# An antibody Fv against a tail assembly protein

The target was a tail assembly protein, or possibly one domain of it. The site lay across several helices and their connecting loops, where a patch of small and hydrophobic residues was bordered by charged side chains.

Target sequence: MTTNSPVVVTMKDIRACKMCSGGTRDFFRRHNMDWSKFLAEGLPEEQFIATGDAMAMQVVNKARERHGR

Starting antibody Fv: VH: QVQLVESGGGLVKPGGSLRLSCAASGFTFRKVSMNWVRQAPGKGLEWVGRINAKVLNYTTDHAAPVKGRFAISRDDSENTLYLQMNSLKTEDTAVYYCTTFIMVRRGGPLTYGSVWGQGTMVTVSS VL: DIQMTQSPSSLSASVGDRVTITCRAGQSIYKYLNWYQQKPGKAPKLLIYAASTLQSGVPSRFSGSGSGTDFTLTISSLQREDFATYYCQQESTHWSFGGGTKVEIK

Structure prediction before any mutation:
């Protein structure tokens, strides 16, 4: 039986995509995403998917790989 | 079939109001943020604004020229995006597109797709 | 908002020519740049996202390059169906588009 835990994006996934920190913080501000919560515990992939941002998709794909998805 | 269809365009006098609609089908509308983009006749593309998905608290942003005059809303139960345009000016004359990016999974990594409607014409003229 | 300066505004070319279109951002947008193709009476079509990633179904003669402030779209061998207007679009902050480049047959 395979269970699917929620995919959570963390800073590991940002770094795996080689995204620069300035662009990432601007992205969070533009989409009203909680930077402090992200650093502390990550954010669910659904927030990134909802943005429709091409770089967000790449980050989600890295997070899914890390989760075995 | 993924589709966006705009409606509600027409002729309106300066200072008037108009509400545009964008009907979505073929994807999970409630999970994606939506954008309005306009194009004046013979001119380039201009971003008008965005409304975020529920997971991002339905927040909105607008381009400077329309801020305070235009309002973006959505009805997730009807899969419909709206643009309320008030205090219209002649420079608002354009084809208005609704558009988004979707992320599609087909048993592998997410793939990226751009979705546009065919647009609805708004003419602001005395 | 970030100003995008696209050049040239128009060009004339023949089938088989190599075409280069440039886009310059007023400040660094990293790789948050997309390229679109638009034909008269149609909505824009995405060609390239994240500066250099080719969208599925787009012919390999299209390529994108650059990061930071300077970006280039290249069509290695122009085809009849490539006569259109091309736009760059940044998404590092809000969206903004370049002024467009109309590619005409000569």
């Amino acid at each position: 039986m395979t269970t699917n835990s929620p995919v959570v994006v963390t800073m590991k996934d940002i770094r795996a995509c080689k995204m620069c920190s300035g662009g990432t913080r601007d992205f969070f501000r533009r989409h009203n995403m909680d930077w402090s919560k992200f650093l502390a515990e990550g954010l669910p992939e659904e927030q990134f998917i909802a943005t429709g941002d091409a770089m967000a998709m790449q980050v989600v794909n890295k997070a899914r790989e890390r989760h075995g998805r | 079939q993924v589709q966006l269809v705009e409606s509600g365009g027409g002729l309106v006098k300066p200072g008037g109001s108009l509400r545009l609609s964008c009907a979505a089908s073929g994807f999970t509308f409630r999970k994606v943020s939506m954008n309005w983009v306009r194009q004046a006749p013979g001119k380039g593309l201009e971003w008008v604004g965005r409304i975020n998905a529920k997971v991002l608290n339905y927040t909105t942003d607008h381009a400077a020229p329309v801020k305070g005059r235009f309002a973006i809303s959505r009805d997730d139960s009807e899969n419909t995006l709206y643009l309320q345009m008030n205090s219209l000016k002649t420079e608002d004359t354009a084809v208005y597109y609704c558009t988004t990016f979707i992320m599609v999974r087909r048993g592998g990594p997410l793939t990226y797709g751009s979705v546009w409607g065919q647009g609805t014409m708004v003419t602001v003229s005395s | 908002d970030i100003q995008m300066t696209q050049s040239p505004s128009s060009l004339s070319a023949s089938v088989g020519d190599r075409v280069t279109i440039t886009c310059r951002a007023g400040q660094s947008i990293y790789k948050y740049l997309n390229w679109y193709q638009q034909k008269p009476g149609k909505a824009p079509k995405l060609l390239i996202y994240a500066a250099s990633t080719l969208q599925s179904g787009v012919p390999s003669r299209f390529s994108g390059s650059g990061s930071g402030t300077d970006f280039t779209l290249t069509i290695s061998s122009l085809q009849r169906e490539d006569f259109a207007t091309y736009y760059c679009q940044q998404e590092s902050t809000h969206w903004s588009f370049g002024g467009g480049t109309k590619v005409e047959i000569k």

All structures and binding effects described here were predicted by computation, and none was measured in a laboratory. Binder residues carry HC (heavy chain) or LC (light chain), and residues without a prefix belong to the target. Numbering is sequential along each chain.

## CDR-H2 and neighboring loops

In round 1, HC R50S probably left the binder holding the target about as tightly, by prediction. The arginine had sat near the like-charged R30, whereas serine made no lasting contact. Removing that potential repulsion brought no evident benefit, and the starting design stayed.

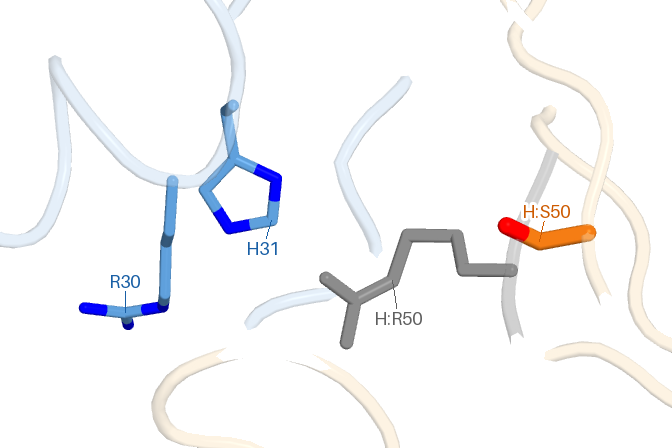
HC R50S beside target R30 and H31, with the old side chain gray, the new one orange and target residues blue. In every panel, a dashed line is a polar contact in that particular model; some don't hold up in repeat predictions, and the text doesn't count them.

Predicted affinity following HC R50W + HC V55Y + LC S92D, in round 2, turned out far lower. HC V55 had rested against E46 and Q47, while HC R50 and LC S92 lay near R30. The variant could not be placed reliably on the target. The bulky aromatics may have crowded the interface, but no single change could be blamed.

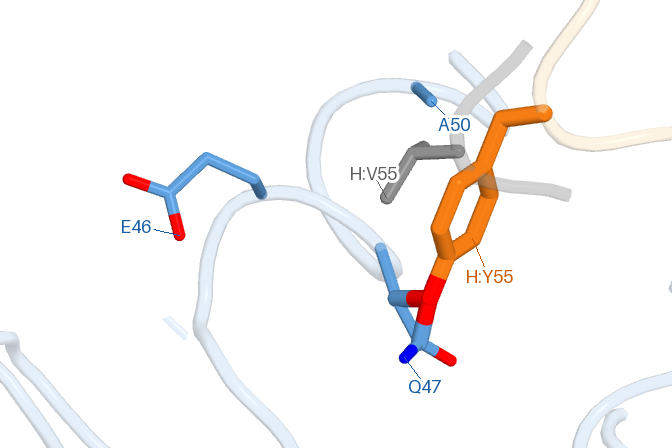
HC V55Y with target E46, Q47 and A50.

In round 3, HC L56I seemed highly unfavorable to modelled binding. Leucine had lain against Q47, A50 and T51, and isoleucine yielded no trustworthy complex. The two are equally hydrophobic, but isoleucine branches closer to the backbone, so shape probably mattered here.

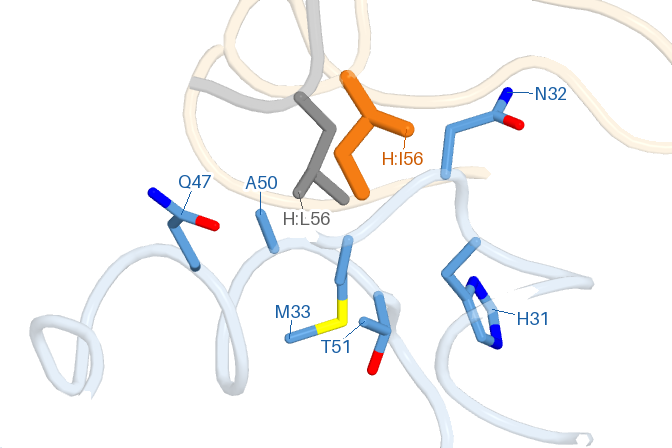
HC L56I among target H31, N32, M33, Q47, A50 and T51.

In simulations for round 4, the HC F101Y + HC Y112N + LC Y30L variant bound far less favorably than the starting design, and its position was uncertain. HC F101 had touched G52, and LC Y30 had covered C20, G22 and G23. HC Y112 had spanned G52, D53, A54 and M57, with backbone hydrogen bonds to the target. A small polar asparagine may have covered that patch poorly.

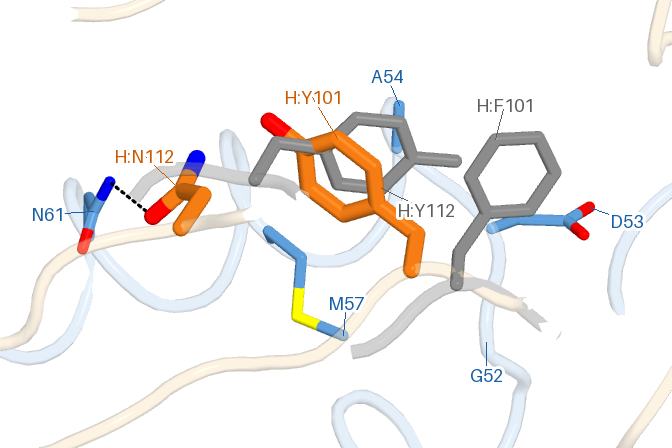
HC Y112N and HC F101Y near target G52, D53, A54, M57 and N61.

As for HC V55S in round 5, the binder ended up binding far worse in the model, with no dependable arrangement. Valine had met E46 and Q47. Even polar residues have carbon stems to pack against, and serine probably offered them too little nonpolar surface.

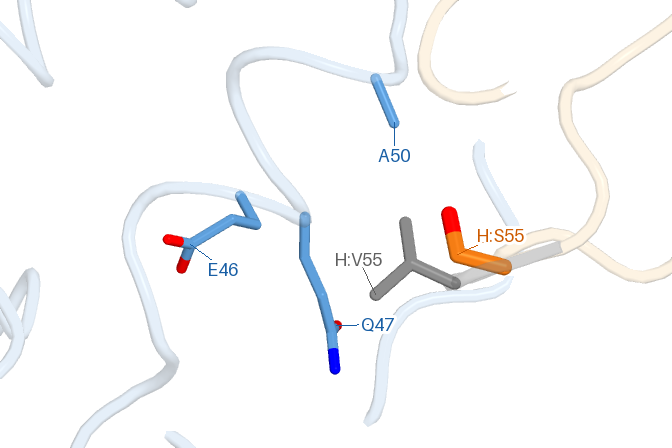
HC V55S facing target E46, Q47 and A50.

## CDR-H3 and the light chain loops

Following HC T59E + HC P109G + HC L110K + LC E91Y in round 6, the binder was expected to bind far less tightly, and no convincing complex emerged. HC L110 had nestled among I49, M57, V60 and R64, a largely hydrophobic pocket with a positive rim that would seem ill suited to lysine. The other changes replaced glancing contacts with N32 and N61 and a glutamate near D53, and they could also have contributed.

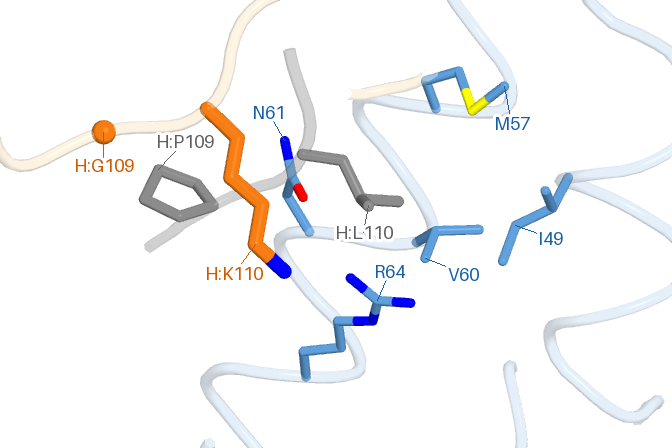
HC L110K and HC P109G with target I49, M57, V60, N61 and R64.

In round 7, HC R105E probably left the binder gripping the target more tightly, according to the model. Arginine had pressed against the equally positive R64, and glutamate formed a salt bridge with it instead. Relief of that repulsion was a likely reason for the gain. This became the best design so far.

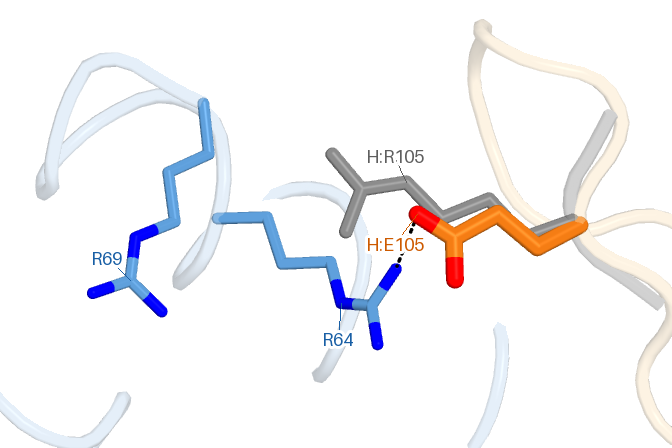
HC R105E near target R64 and R69.

Computed affinity following HC F101N + HC P109R + HC Y112L + LC S92R, in round 8, turned out higher. HC N101 added a hydrogen bond to the G52 backbone. HC L112 gave up tyrosine's bond there but kept hydrophobic contact with A54 and M57. Where proline and serine had only grazed the target, HC R109 formed a salt bridge with E65 and LC R92 formed one with D26. The credit could not be divided, and all four changes were carried forward.

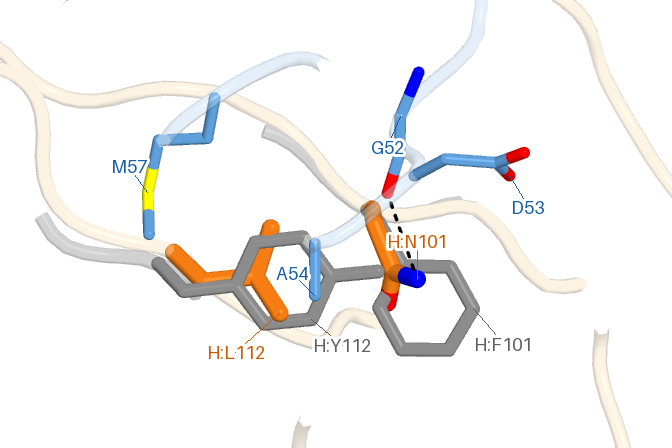
HC Y112L and HC F101N over target G52, D53, A54 and M57.

In round 9, HC T111I + HC L112F + LC Y49G seemed unfavorable to predicted binding when placed in the best design so far. Phenylalanine extended leucine's coverage to G52 and D53, and HC position 111 still only skimmed M57. Glycine, however, lost nearly all of LC Y49's packing against A54 and M57, which may have outweighed any gain. The set was dropped.

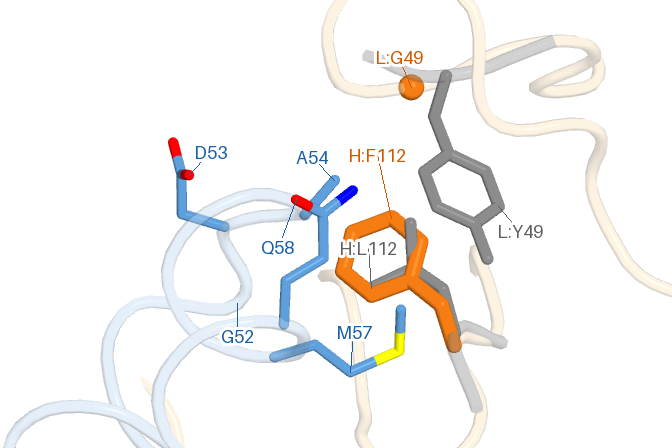
HC L112F and LC Y49G with target G52, D53, A54, M57 and Q58.

In round 10 simulations, the HC V32T + HC G108S + HC L110F + LC Y32W variant bound about as favorably as the best design so far. HC F110 occupied the same pocket as leucine, HC S108 reached R64 and R69, and LC W32 added F27 to tyrosine's contacts. HC position 32 remained marginal. The broader contact brought no net benefit, and nothing was kept.

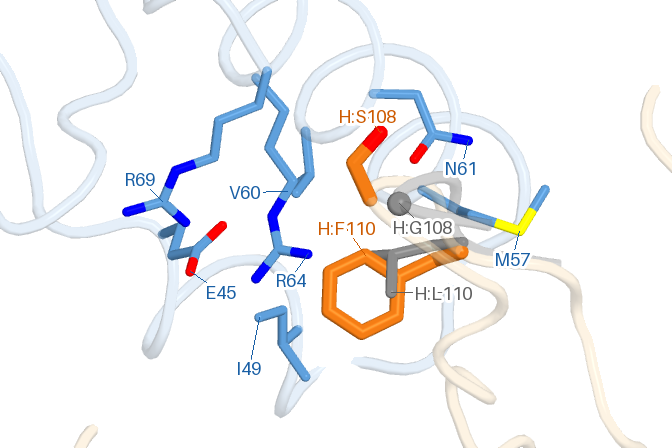
HC L110F and HC G108S with target E45, I49, M57, V60, N61, R64 and R69.

As for HC V32S + HC L112R + LC Y30L + LC E91I in round 11, the binder ended up with worse predicted binding and was set aside. HC R112 still lay on A54 and M57 and bonded to the G52 backbone, but HC N101 lost its bond there. LC L30 surrendered most of tyrosine's contact with C20, G22 and G23, a plausible cost. LC I91 shed both a repulsion and a packing contact with D53.

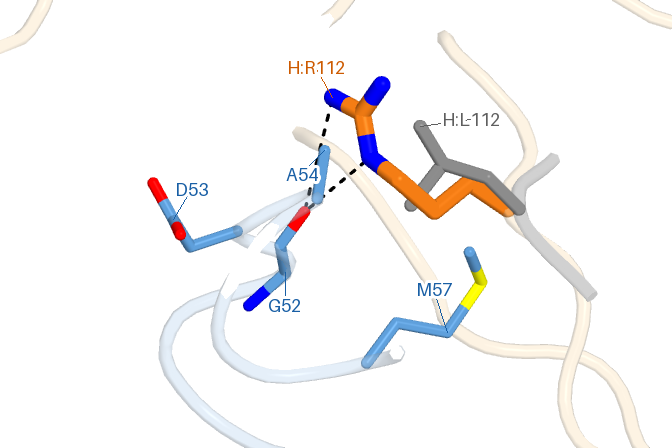
HC L112R against target G52, D53, A54 and M57.

## The heavy chain around H31 and T51

Following HC N52R + HC L56Q + HC N101A in round 12, the binder was predicted to bind much less tightly, and the changes were discarded. HC R52 engaged H31 and the R30 backbone, which asparagine had only brushed. HC Q56 traded leucine's packing on M33 and Q47 for contact with H31 and a bond to the Q47 backbone. HC A101 could not hydrogen-bond to G52. The new polar contacts apparently did not repay these losses.

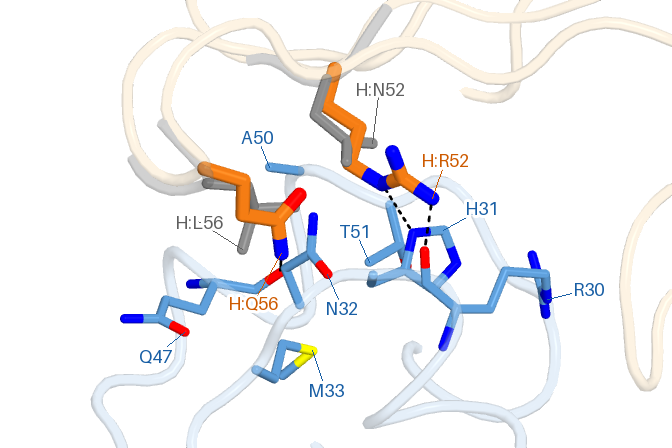
HC L56Q and HC N52R with target R30, H31, N32, M33, Q47, A50 and T51.

In round 13, HC L56S + HC R109L + HC L110F probably left the binder holding on less tightly, as modelled, and was not retained. HC S56 made hydrogen bonds with H31 and N32 but lost the packing on M33 and Q47. HC L109 lost the salt bridge to E65, while HC F110 preserved the pocket contacts. Given round 3, losing HC L56 was a reasonable suspect.

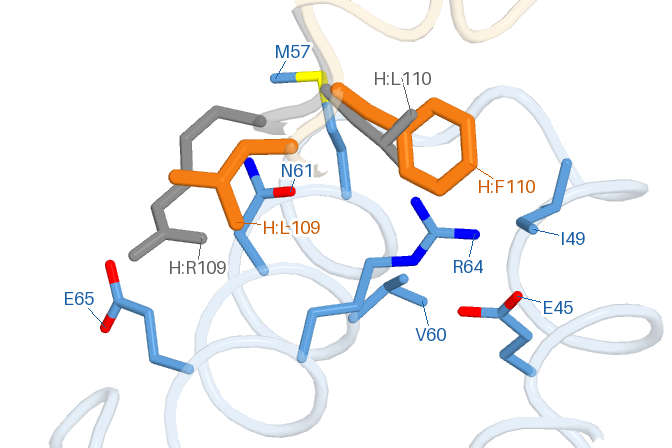
HC L110F and HC R109L with target E45, I49, M57, V60, N61, R64 and E65.

Predicted affinity following HC S33T + LC N34S + LC H94N, in round 14, turned out higher. Threonine kept serine's hydrogen bonds to the A50 backbone and, with its extra methyl group, also met T51. Nearby, HC N52 gained bonds to R30 and H31. Neither LC position made substantial contact, although indirect effects remained possible. All three changes entered the best design so far.

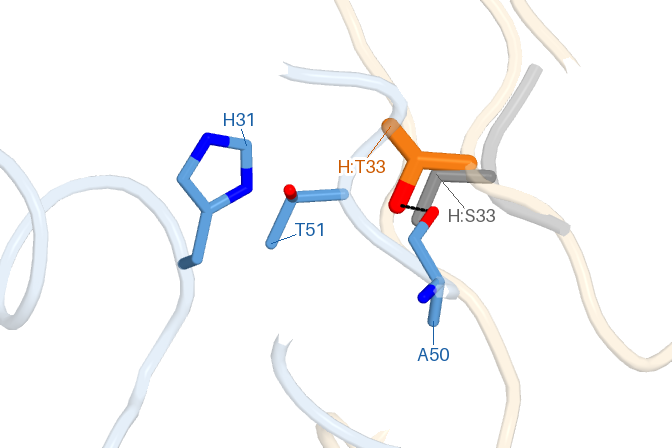
HC S33T beside target H31, A50 and T51.

In round 15, HC N57P seemed unfavorable to computed binding and was rejected. Both residues merely skirted N32, but with proline, HC N52 lost its bond to the R30 backbone and HC L56 shifted from H31 toward T51. Proline restricts the backbone, so it may have distorted the loop.

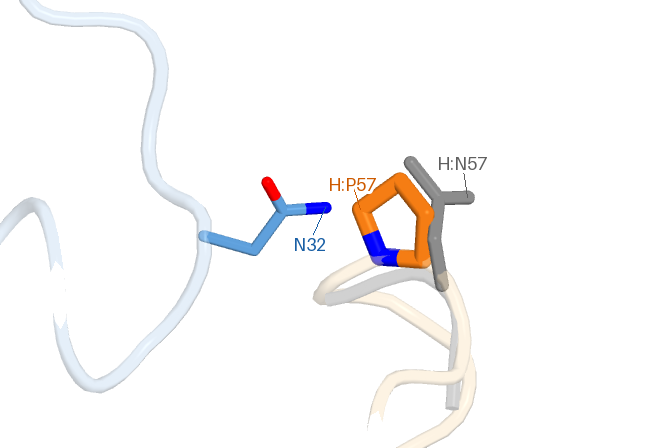
HC N57P next to target N32.

## CDR-H3 along the C-terminal helices

In round 16 simulations, the HC E105P + HC R109L + LC T93S variant bound about as favorably as the best design so far, which stayed in place. The salt bridges to R64 and E65 both disappeared, while LC position 93 remained at the fringe of R30. This suggested that round 7 had owed more to removing a repulsion than to creating an ion pair.

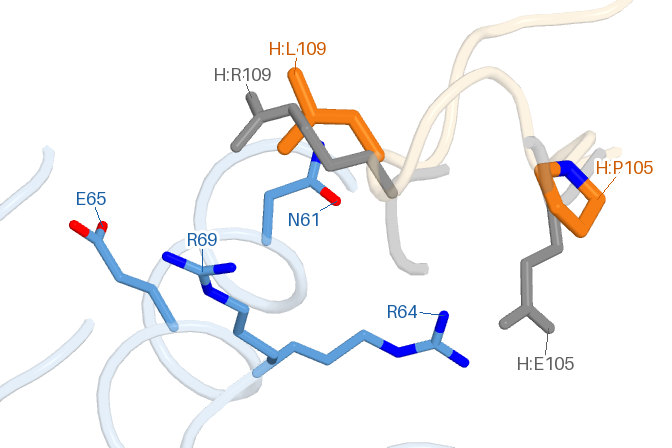
HC R109L and HC E105P with target N61, R64, E65 and R69.

As for HC V55I + HC M103G + LC T93S in round 17, the binder ended up binding better in the prediction, and the changes were kept. Isoleucine maintained valine's contacts with E46 and Q47, and LC S93 stayed peripheral. Glycine gave up most of methionine's packing on I49, G52 and M57. Elsewhere, HC L56 reached T51, LC E91 bonded to the A54 backbone and LC R92 met G23. Removing bulk may have let the loops settle differently, but no change was tested alone.

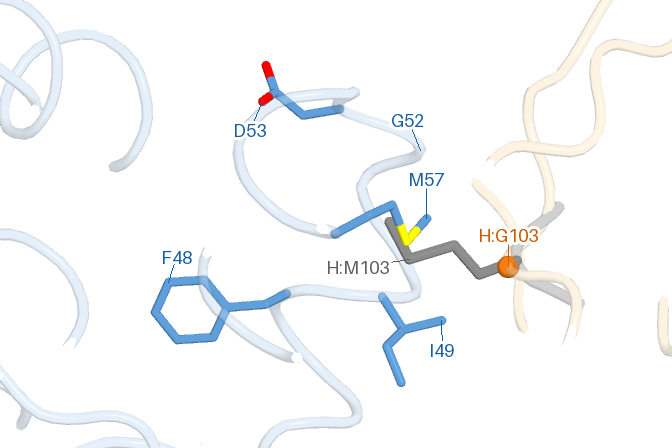
HC M103G with target F48, I49, G52, D53 and M57.

## What the target wanted from a binder

Round 17 gave the best design overall, with a confidently modelled interface and far better predicted binding than the start. It carried HC S33T + V55I + F101N + M103G + R105E + P109R + Y112L and LC N34S + S92R + T93S + H94N.

Final sequence: VH: QVQLVESGGGLVKPGGSLRLSCAASGFTFRKVTMNWVRQAPGKGLEWVGRINAKILNYTTDHAAPVKGRFAISRDDSENTLYLQMNSLKTEDTAVYYCTTNIGVERGGRLTLGSVWGQGTMVTVSS VL: DIQMTQSPSSLSASVGDRVTITCRAGQSIYKYLSWYQQKPGKAPKLLIYAASTLQSGVPSRFSGSGSGTDFTLTISSLQREDFATYYCQQERSNWSFGGGTKVEIK

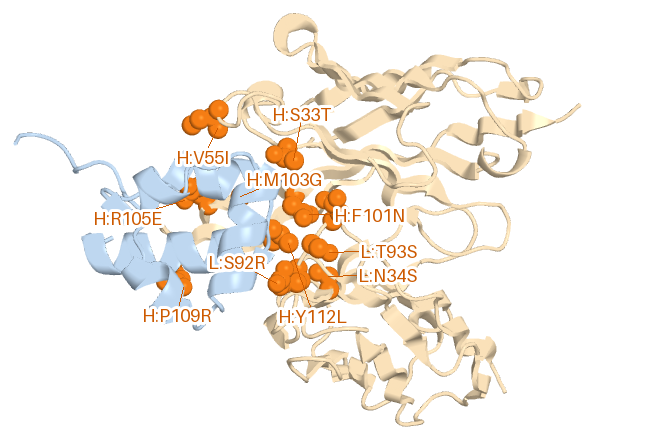
The whole final complex, with the target pale blue, the binder pale orange and side chains that differ from the start as orange spheres.

The predictions favored hydrophobic side chains of suitable shape: valine or isoleucine at HC 55 against E46 and Q47, leucine at HC 56 between the H31 region and T51, and leucine, or perhaps phenylalanine, at HC 110 in the pocket of I49, M57 and V60. HC L112 and LC Y49 covered A54, while LC Y30 and LC Y32 met C20, M19 and M55.

Compact polar residues suited the exposed target backbone, with HC T33 at A50, HC N52 at R30 and HC N101 at G52. At the charged rim, the best design paired LC R92 with D26, HC E105 with R64 and HC R109 with E65, although the last two bridges appeared dispensable. Like charges near R30 and D53 were tolerated.

The predictions argued most directly against serine at HC 55, isoleucine at HC 56, proline at HC 57 and arginine at HC 105. Less certainly, because the changes came in groups, they discouraged polar residues at HC 56, lysine at HC 110 and replacing the tyrosines at LC 30 and LC 49.